Interviewer: The target is a bacterial nucleotidyltransferase domain protein.

Target sequence: MIFINTYMRLKSNKEISRLIKQHITLFENFNYVYLFGSLLDVNKVPNDIDILLIYSERSDNIIHDLNFICSILEKECGLPVDFTVLSIEEERETNFLTRISSSYLKLK

Starting nanobody: QLQLQESGPGLVKPSETLSLTCTVSGGSGFEFYGRWGWIRQPPGKGLEWIGHINFRGRTKYNPSLENRVTISVDTSKNQFSLKLSSVTAADTAVYYCARVHNTDGIVGHRGQGTLVTVSS

Structure prediction before any mutation:
């Protein structure tokens, strides 16, 4: 399956954010959840869904949780999901949110 | 503290495959949930993005290199790798591995770089 046949499958950050919010309890071990990247650019056809996850304490099950979340969201949204996972300290150290400040949507 | 270290041969013969490994220390399995990538700097030139891989194994490559490049990850060893096939003198460069945070470039931690020379 290649994505070129469905440029129009999911068209807006509003629809994708709604689908992700319907599953927000899957992110219970993360303090903050943001959508960012090309999906938020109205002039681009998105190739993937970029999600920023910020945690204060690392869950022992995080690998399993992320794989599970990816499987659900990729099926429902029709696009690959890419996670950026930072601790609160790593986000502060990198200033990641500041660097993407014009291009993110907070979901949680 | 996250630390990245490149390793691999510094000399590669033309037409052979350049192979590098990045070892990530100071992190856990969490450090491989983002994007991990490779960039290079040919002598006297700017930085060139090679590609990156996420924790599920999905890759994105520079279109000019995509026919020759493979990036893979081994989360059990906290390592990811670069293979660049059919090298020529134009592939001589300092190669860096890095944690990639967003679509506009490398943000955060980067290795010190390793020179790879393609020469007979």
């Amino acid at each position: 399956m290649i994505f070129i046949n469905t440029y129009m499958r999911l068209k807006s950050n509003k629809e994708i954010s709604r689908l992700i919010k319907q599953h927000i309890t899957l992110f219970e071990n993360f303090n903050y959840v943001y959508l960012f990247g090309s999906l938020l650019d109205v002039n681009k056809v998105p190739n993937d869904i970029d999600i920023l996850l910020i945690y204060s304490e690392r869950s022992d099950n995080i690998i399993h949780d992320l794989n599970f979340i990816c499987s659900i969201l990729e099926k429902e949204c029709g696009l690959p999901v890419d996670f950026t996972v930072l601790s609160i300290e790593e986000e502060r150290e990198t200033n990641f949110l500041t660097r993407i400040s014009s291009s993110y949507l907070k979901l949680k | 503290q996250l630390q990245l270290q490149e390793s691999g041969p510094g000399l590669v013969k033309p037409s052979e495959t350049l192979s590098l490994t990045c070892t990530v220390s100071g992190g856990s399995g969490f450090e491989f949930y983002g994007r991990w990538g490779w960039i290079r700097q040919p002598p006297g030139k700017g930085l060139e993005w090679i590609g990156h891989i996420n924790f599920r194994g999905r890759t994105k490559y520079n279109p000019s290199l995509e026919n020759r490049v493979t990036i893979s990850v081994d989360t059990s060893k906290n390592q990811f790798s670069l293979k660049l096939s059919s090298v020529t003198a134009a592939d001589t460069a300092v190669y860096y591995c890095a944690r990639v945070h967003n679509t506009d470039g490398i943000v955060g931690h980067r290795g010190q770089g390793t020179l790879v020379t393609v020469s007979s």

Designer: All structures here are computed, so every effect on binding is a prediction rather than a measurement.

Interviewer: What does F30M/Y33W do in the binder's CDR1?

Designer: The start has no reliable pose to show prior contacts. This variant ranks about the same and is not kept. W33 lies against target I63 and L66, while M30 finds no lasting partner.

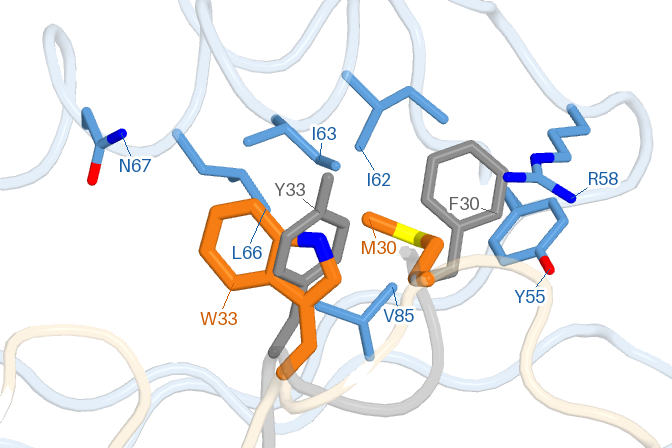
Y33W/F30M near target I63 and L66, with old side chains gray, new ones orange and target residues blue. Dashes in these pictures mark polar contacts in a single prediction; the text follows the consensus of the predictions, so the two can differ.

Interviewer: And N54H/H101L/T103S, in CDR2 and CDR3 of the start?

Designer: Predicted affinity is far higher, making this the best design so far. L101 hydrogen-bonds through its backbone to target strand residue T84 and nestles against T94 and F96. H54 and S103 only graze target D82. Leucine's hydrophobic fit may explain the gain, but no substitution is isolated.

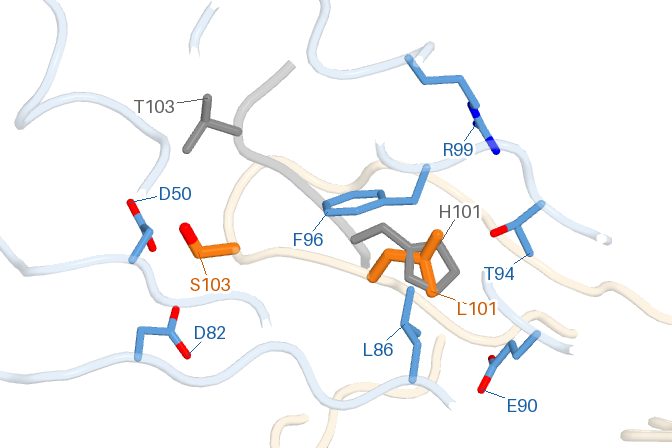
H101L/T103S with target D82, T94 and F96.

Interviewer: From there, what about E31N/L101F/S103R, where E31 has no stable contact?

Designer: It ranks worse. F101 keeps leucine's partners and adds target L86, R103 makes a backbone hydrogen bond to target D82, and N31 brushes target R58 and I63. Elsewhere, packing on target F83 and E93 is lost, but the contacts don't clearly explain the decline.

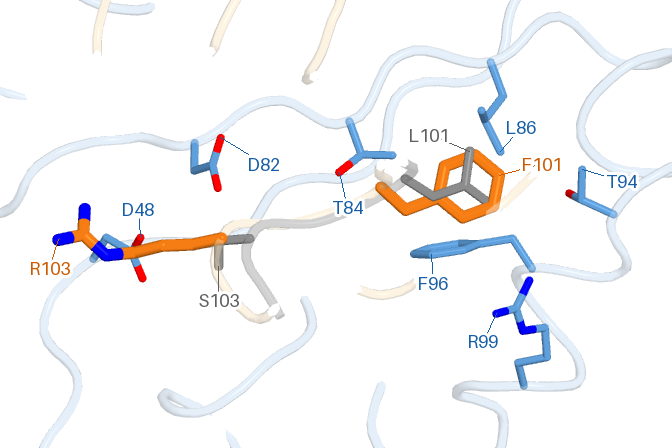
L101F/S103R with target D82, L86 and F96.

Interviewer: What happens with R35N/I106W?

Designer: R35 forms a salt bridge with target D82, and I106 rests on target F96. The predicted effect is negative. N35 retains only a hydrogen bond, and W106 spreads onto target R99 and I100, while binder V107 loses its backbone bond. Extra packing probably cannot repay the lost polar interactions.

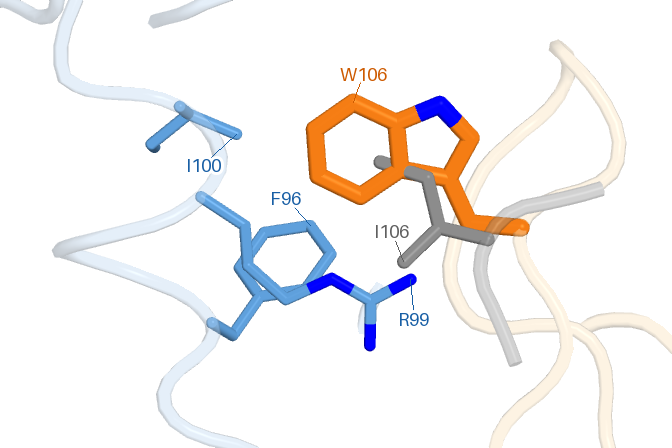
I106W with target F96, R99 and I100.

Interviewer: How does S28E/Y33E/G108N fare?

Designer: S28 hydrogen-bonds to target Y55, Y33 sits among target I63, L66, F83 and V85, and G108 skims target T94 and R99. The variant is far inferior by the score, with no dependable pose. Putting a charge in tyrosine's hydrophobic patch is a likely cause.

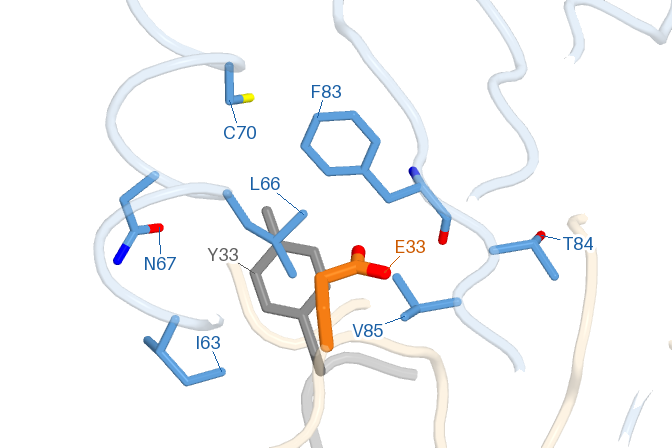
Y33E with target I63, L66, F83 and V85.

Interviewer: And Y33S/L101H/N102F?

Designer: Y33 and L101 cover their hydrophobic patches, and N102 meets target F36. Predicted affinity is far lower, and the binder's placement becomes uncertain. Polar replacements may weaken both patches at once.

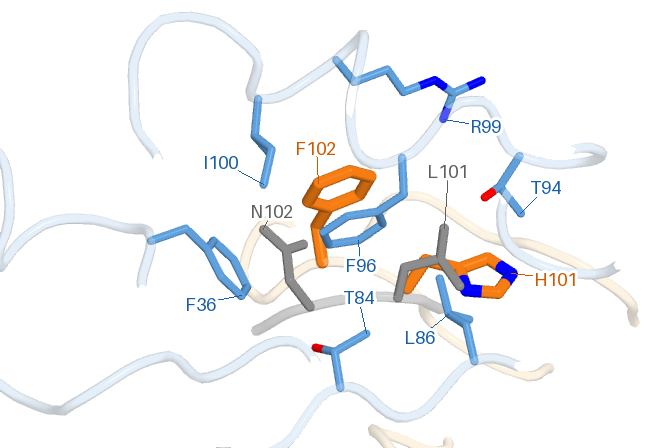
L101H/N102F with target F36, T94 and F96.

Interviewer: What about F30E/G108T?

Designer: F30 leans on target helix residues I62 and I63, while G108 makes only glancing contact. This ranks worse. The pose shifts, with T108 against target T94 and E30 beside target E90, where the like charges probably repel.

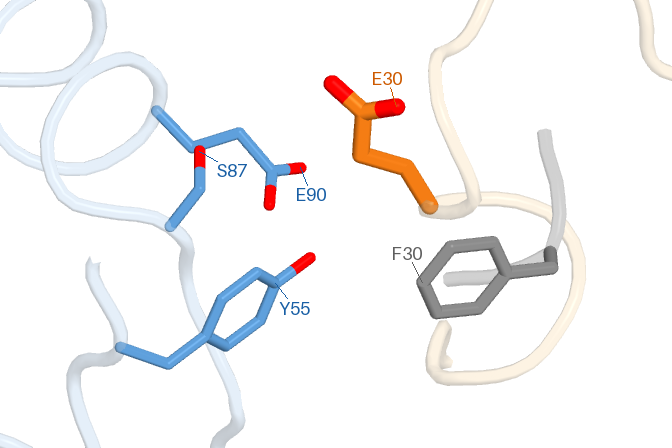
F30E near target E90, with the old binder laid onto the new pose.

Interviewer: What does F30D/E31M/L101W do?

Designer: It replaces two packing residues, F30 and L101, and the unengaged E31. The predicted effect is strongly negative, and no trustworthy pose emerges. Aspartate may suit the target's isoleucines poorly, and tryptophan may overfill leucine's site.

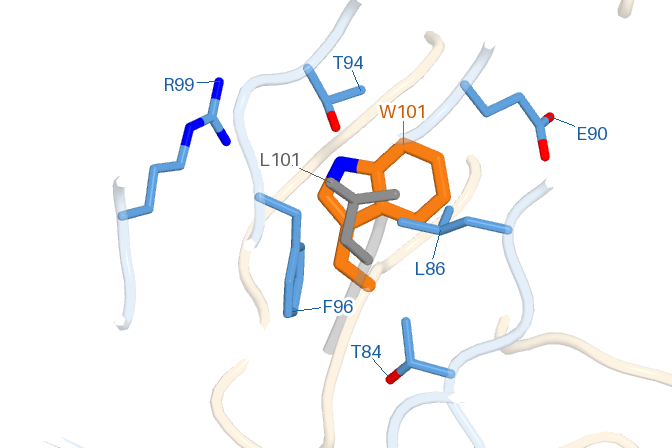
L101W with target T84, T94 and F96.

Interviewer: And R56S/R99F/V107T?

Designer: R56 hydrogen-bonds to target N67. Binder R99 bonds to the target's V85 backbone and pairs with its E90, while V107's backbone bonds to target R99. The variant ranks far worse and cannot be placed reliably, plausibly because both arginines' polar links are removed.

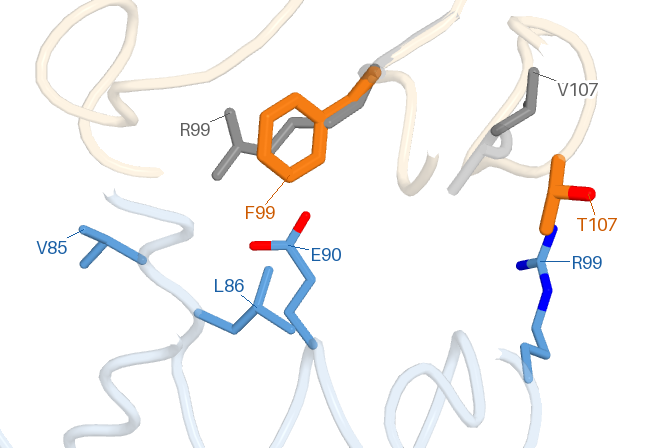
R99F/V107T laid onto the earlier pose, with target V85, E90 and R99.

Interviewer: How about S28M/E31V/R35N?

Designer: S28 bonds to target Y55, E31 is free, and R35 pairs with target D82. Predicted affinity is lower. M28 settles against target Y55 and I62, V31 stays free, and N35 hardly reaches D82. Both variants carrying R35N decline, suggesting that the salt bridge matters.

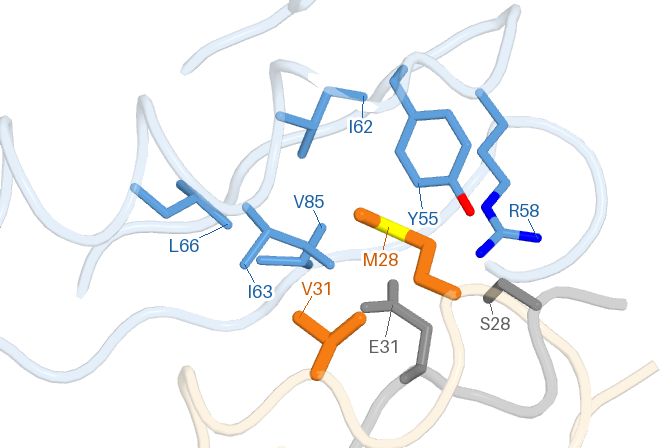
S28M/E31V with target Y55 and I62.

Interviewer: What comes of E31D/H54N/F55W?

Designer: Of these, only H54 touches the target, faintly, at D82. The variant is superior by the score and becomes the best design so far. W55 reaches target helix residue C70, D31 and N54 lack steady partners, and S28 gains a backbone bond to target R58. The larger ring may supply useful packing, though its contribution isn't isolated.

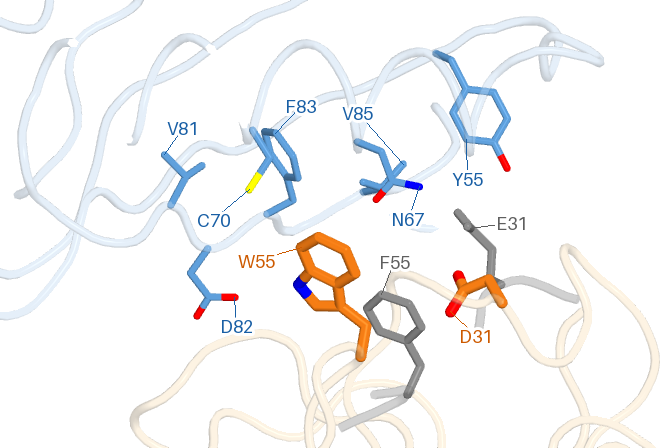
F55W/E31D with target Y55, N67, C70 and F83.

Interviewer: On that background, what about S103K/I106F?

Designer: S103 lightly touches target D50 and D82, and I106 contacts target F96. Predicted affinity is essentially unchanged, so neither is kept. K103 forms salt bridges with target D48 and D50, and F106 adds target R99. These contacts don't explain the lack of gain.

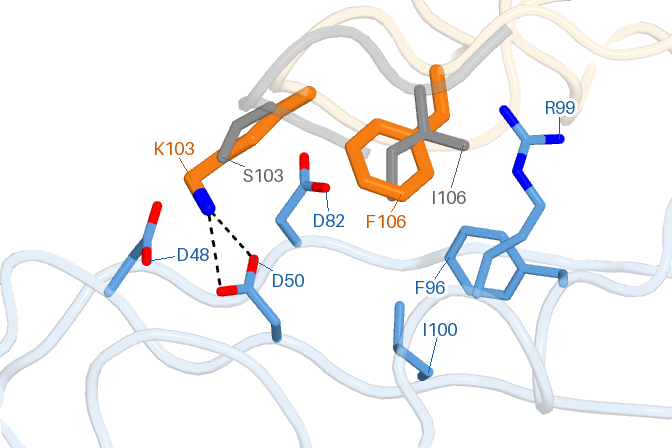
S103K/I106F with target D48, D50, F96 and R99.

Interviewer: And W55L/V107T?

Designer: W55 rests on target C70, and V107 has its backbone bond to target R99. This ranks far worse, without a credible pose. Leucine may be too small to replace the ring, but both variants containing V107T fall sharply, so either substitution could be responsible.

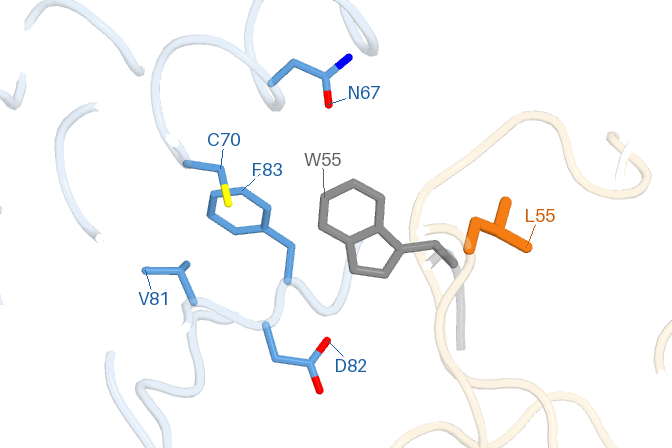
W55L with target N67, C70 and F83.

Interviewer: What does R35E/H109K do?

Designer: R35 pairs with target D82, while H109 lies against target E90 and E93, hydrogen-bonding to the latter. Predicted affinity is much lower, and the pose is unresolved. Glutamate at 35 probably turns attraction into repulsion.

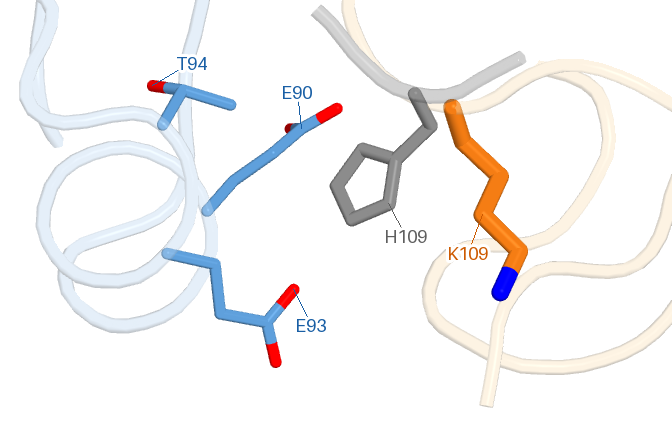
H109K with target E90, E93 and T94.

Interviewer: How does Y33H/L101R/V107I compare?

Designer: Y33 now hydrogen-bonds to target R58 and covers I62, I63, L66 and V85. L101 and V107 retain their contacts. The variant is far inferior by the score, with no convincing placement. Histidine and arginine presumably match the hydrophobic patches poorly.

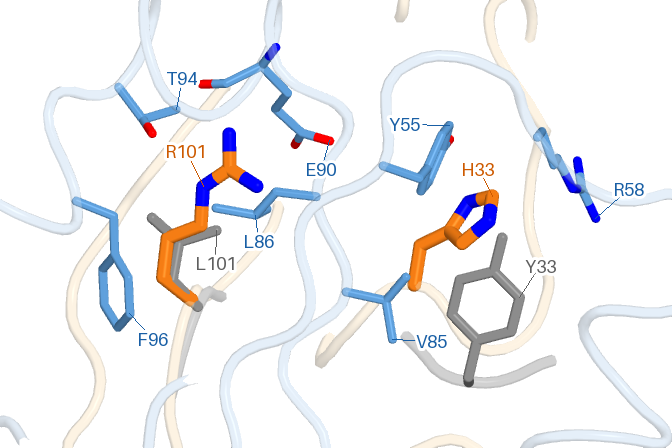
L101R/Y33H laid onto the earlier pose, with target R58, V85 and F96.

Interviewer: And Y33R/R35E/V107A?

Designer: These positions hold the patch around target I63, the bridge to target D82 and the bond to target R99. The predicted effect is strongly negative, leaving no reliable pose. Charge in the patch and repulsion at D82 could both contribute.

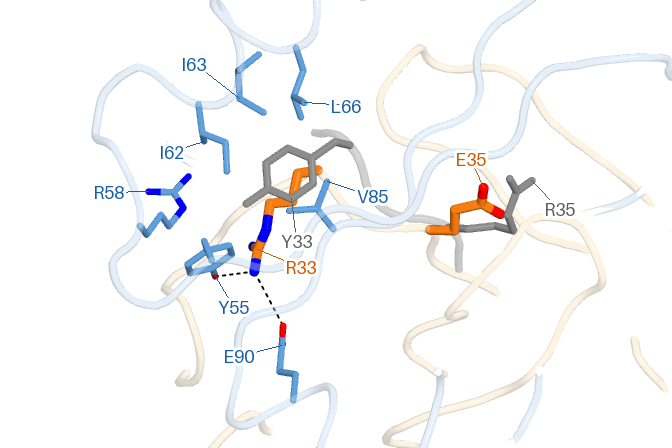
Y33R/R35E with target I62, I63, L66 and V85.

Interviewer: What about S28W/Y33E/I106W?

Designer: S28 bonds to target Y55 and R58, Y33 fills its patch, and I106 meets target F96. It ranks far worse. W28 lies against target Y55 and R58, and W106 against target F96, R99 and I100. E33 forms a salt bridge with target R58 but abandons I62, I63 and L66, which likely costs more than the bridge returns.

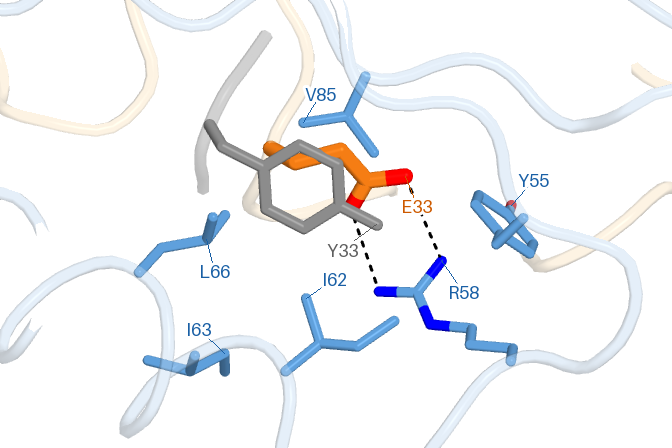
Y33E with target R58, I62, I63 and L66.

Interviewer: What happens with D31E/F32P?

Designer: D31 has no stable partner, and F32 touches target I63. Predicted affinity is higher, and both substitutions are kept. E31 hydrogen-bonds to target Y55 and forms a salt bridge with R58, despite the target's nearby E90. P32 still meets I63. Glutamate was unengaged here earlier, so proline may shape the loop to bring it within reach.

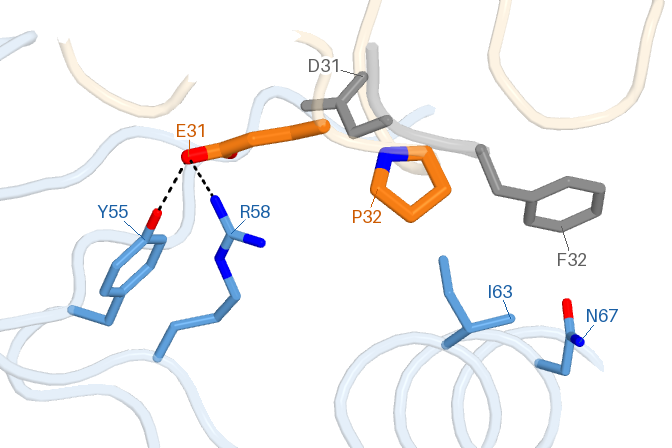
D31E/F32P with target Y55, R58 and I63.

Interviewer: Which design is best overall?

Designer: That one, which differs from the start by F32P/F55W/H101L/T103S. It ranks far better than the start, and its modelled interface is moderately confident.

Final sequence: QLQLQESGPGLVKPSETLSLTCTVSGGSGFEPYGRWGWIRQPPGKGLEWIGHINWRGRTKYNPSLENRVTISVDTSKNQFSLKLSSVTAADTAVYYCARVLNSDGIVGHRGQGTLVTVSS

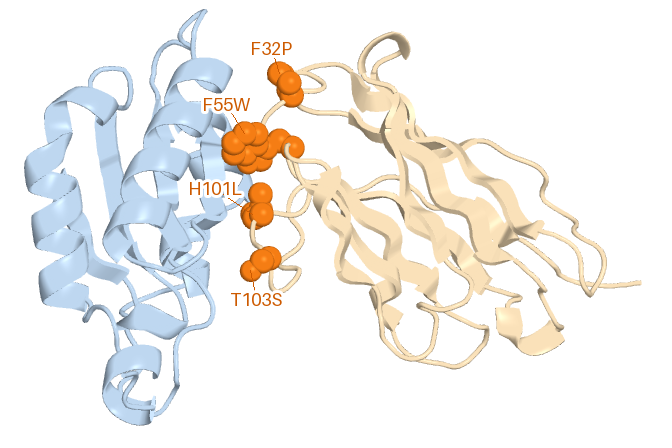
The final complex, with the target pale blue, the binder pale orange and side chains differing from the start as orange spheres.

Interviewer: What does this target want from a binder?

Designer: The predictions favor hydrophobic anchors: tyrosine at 33 against target I62, I63, L66 and V85, tryptophan at 55 against target L66, N67, C70 and F83, and leucine at 101 against target T94 and F96. Around them, they favor complementary charges, with binder E31, R35, R56 and R99 facing target R58, D82, E74 and E90 respectively. The best design also has proline at 32, backbone hydrogen bonds from L101 and V107, and H109 against target E93.

Because substitutions came in groups, individual preferences remain inferences. Still, the predictions argue against charged or smaller polar residues at 33, bulkier or polar residues at 101, losing the positive charge at 35, and assuming that added contacts make a better design.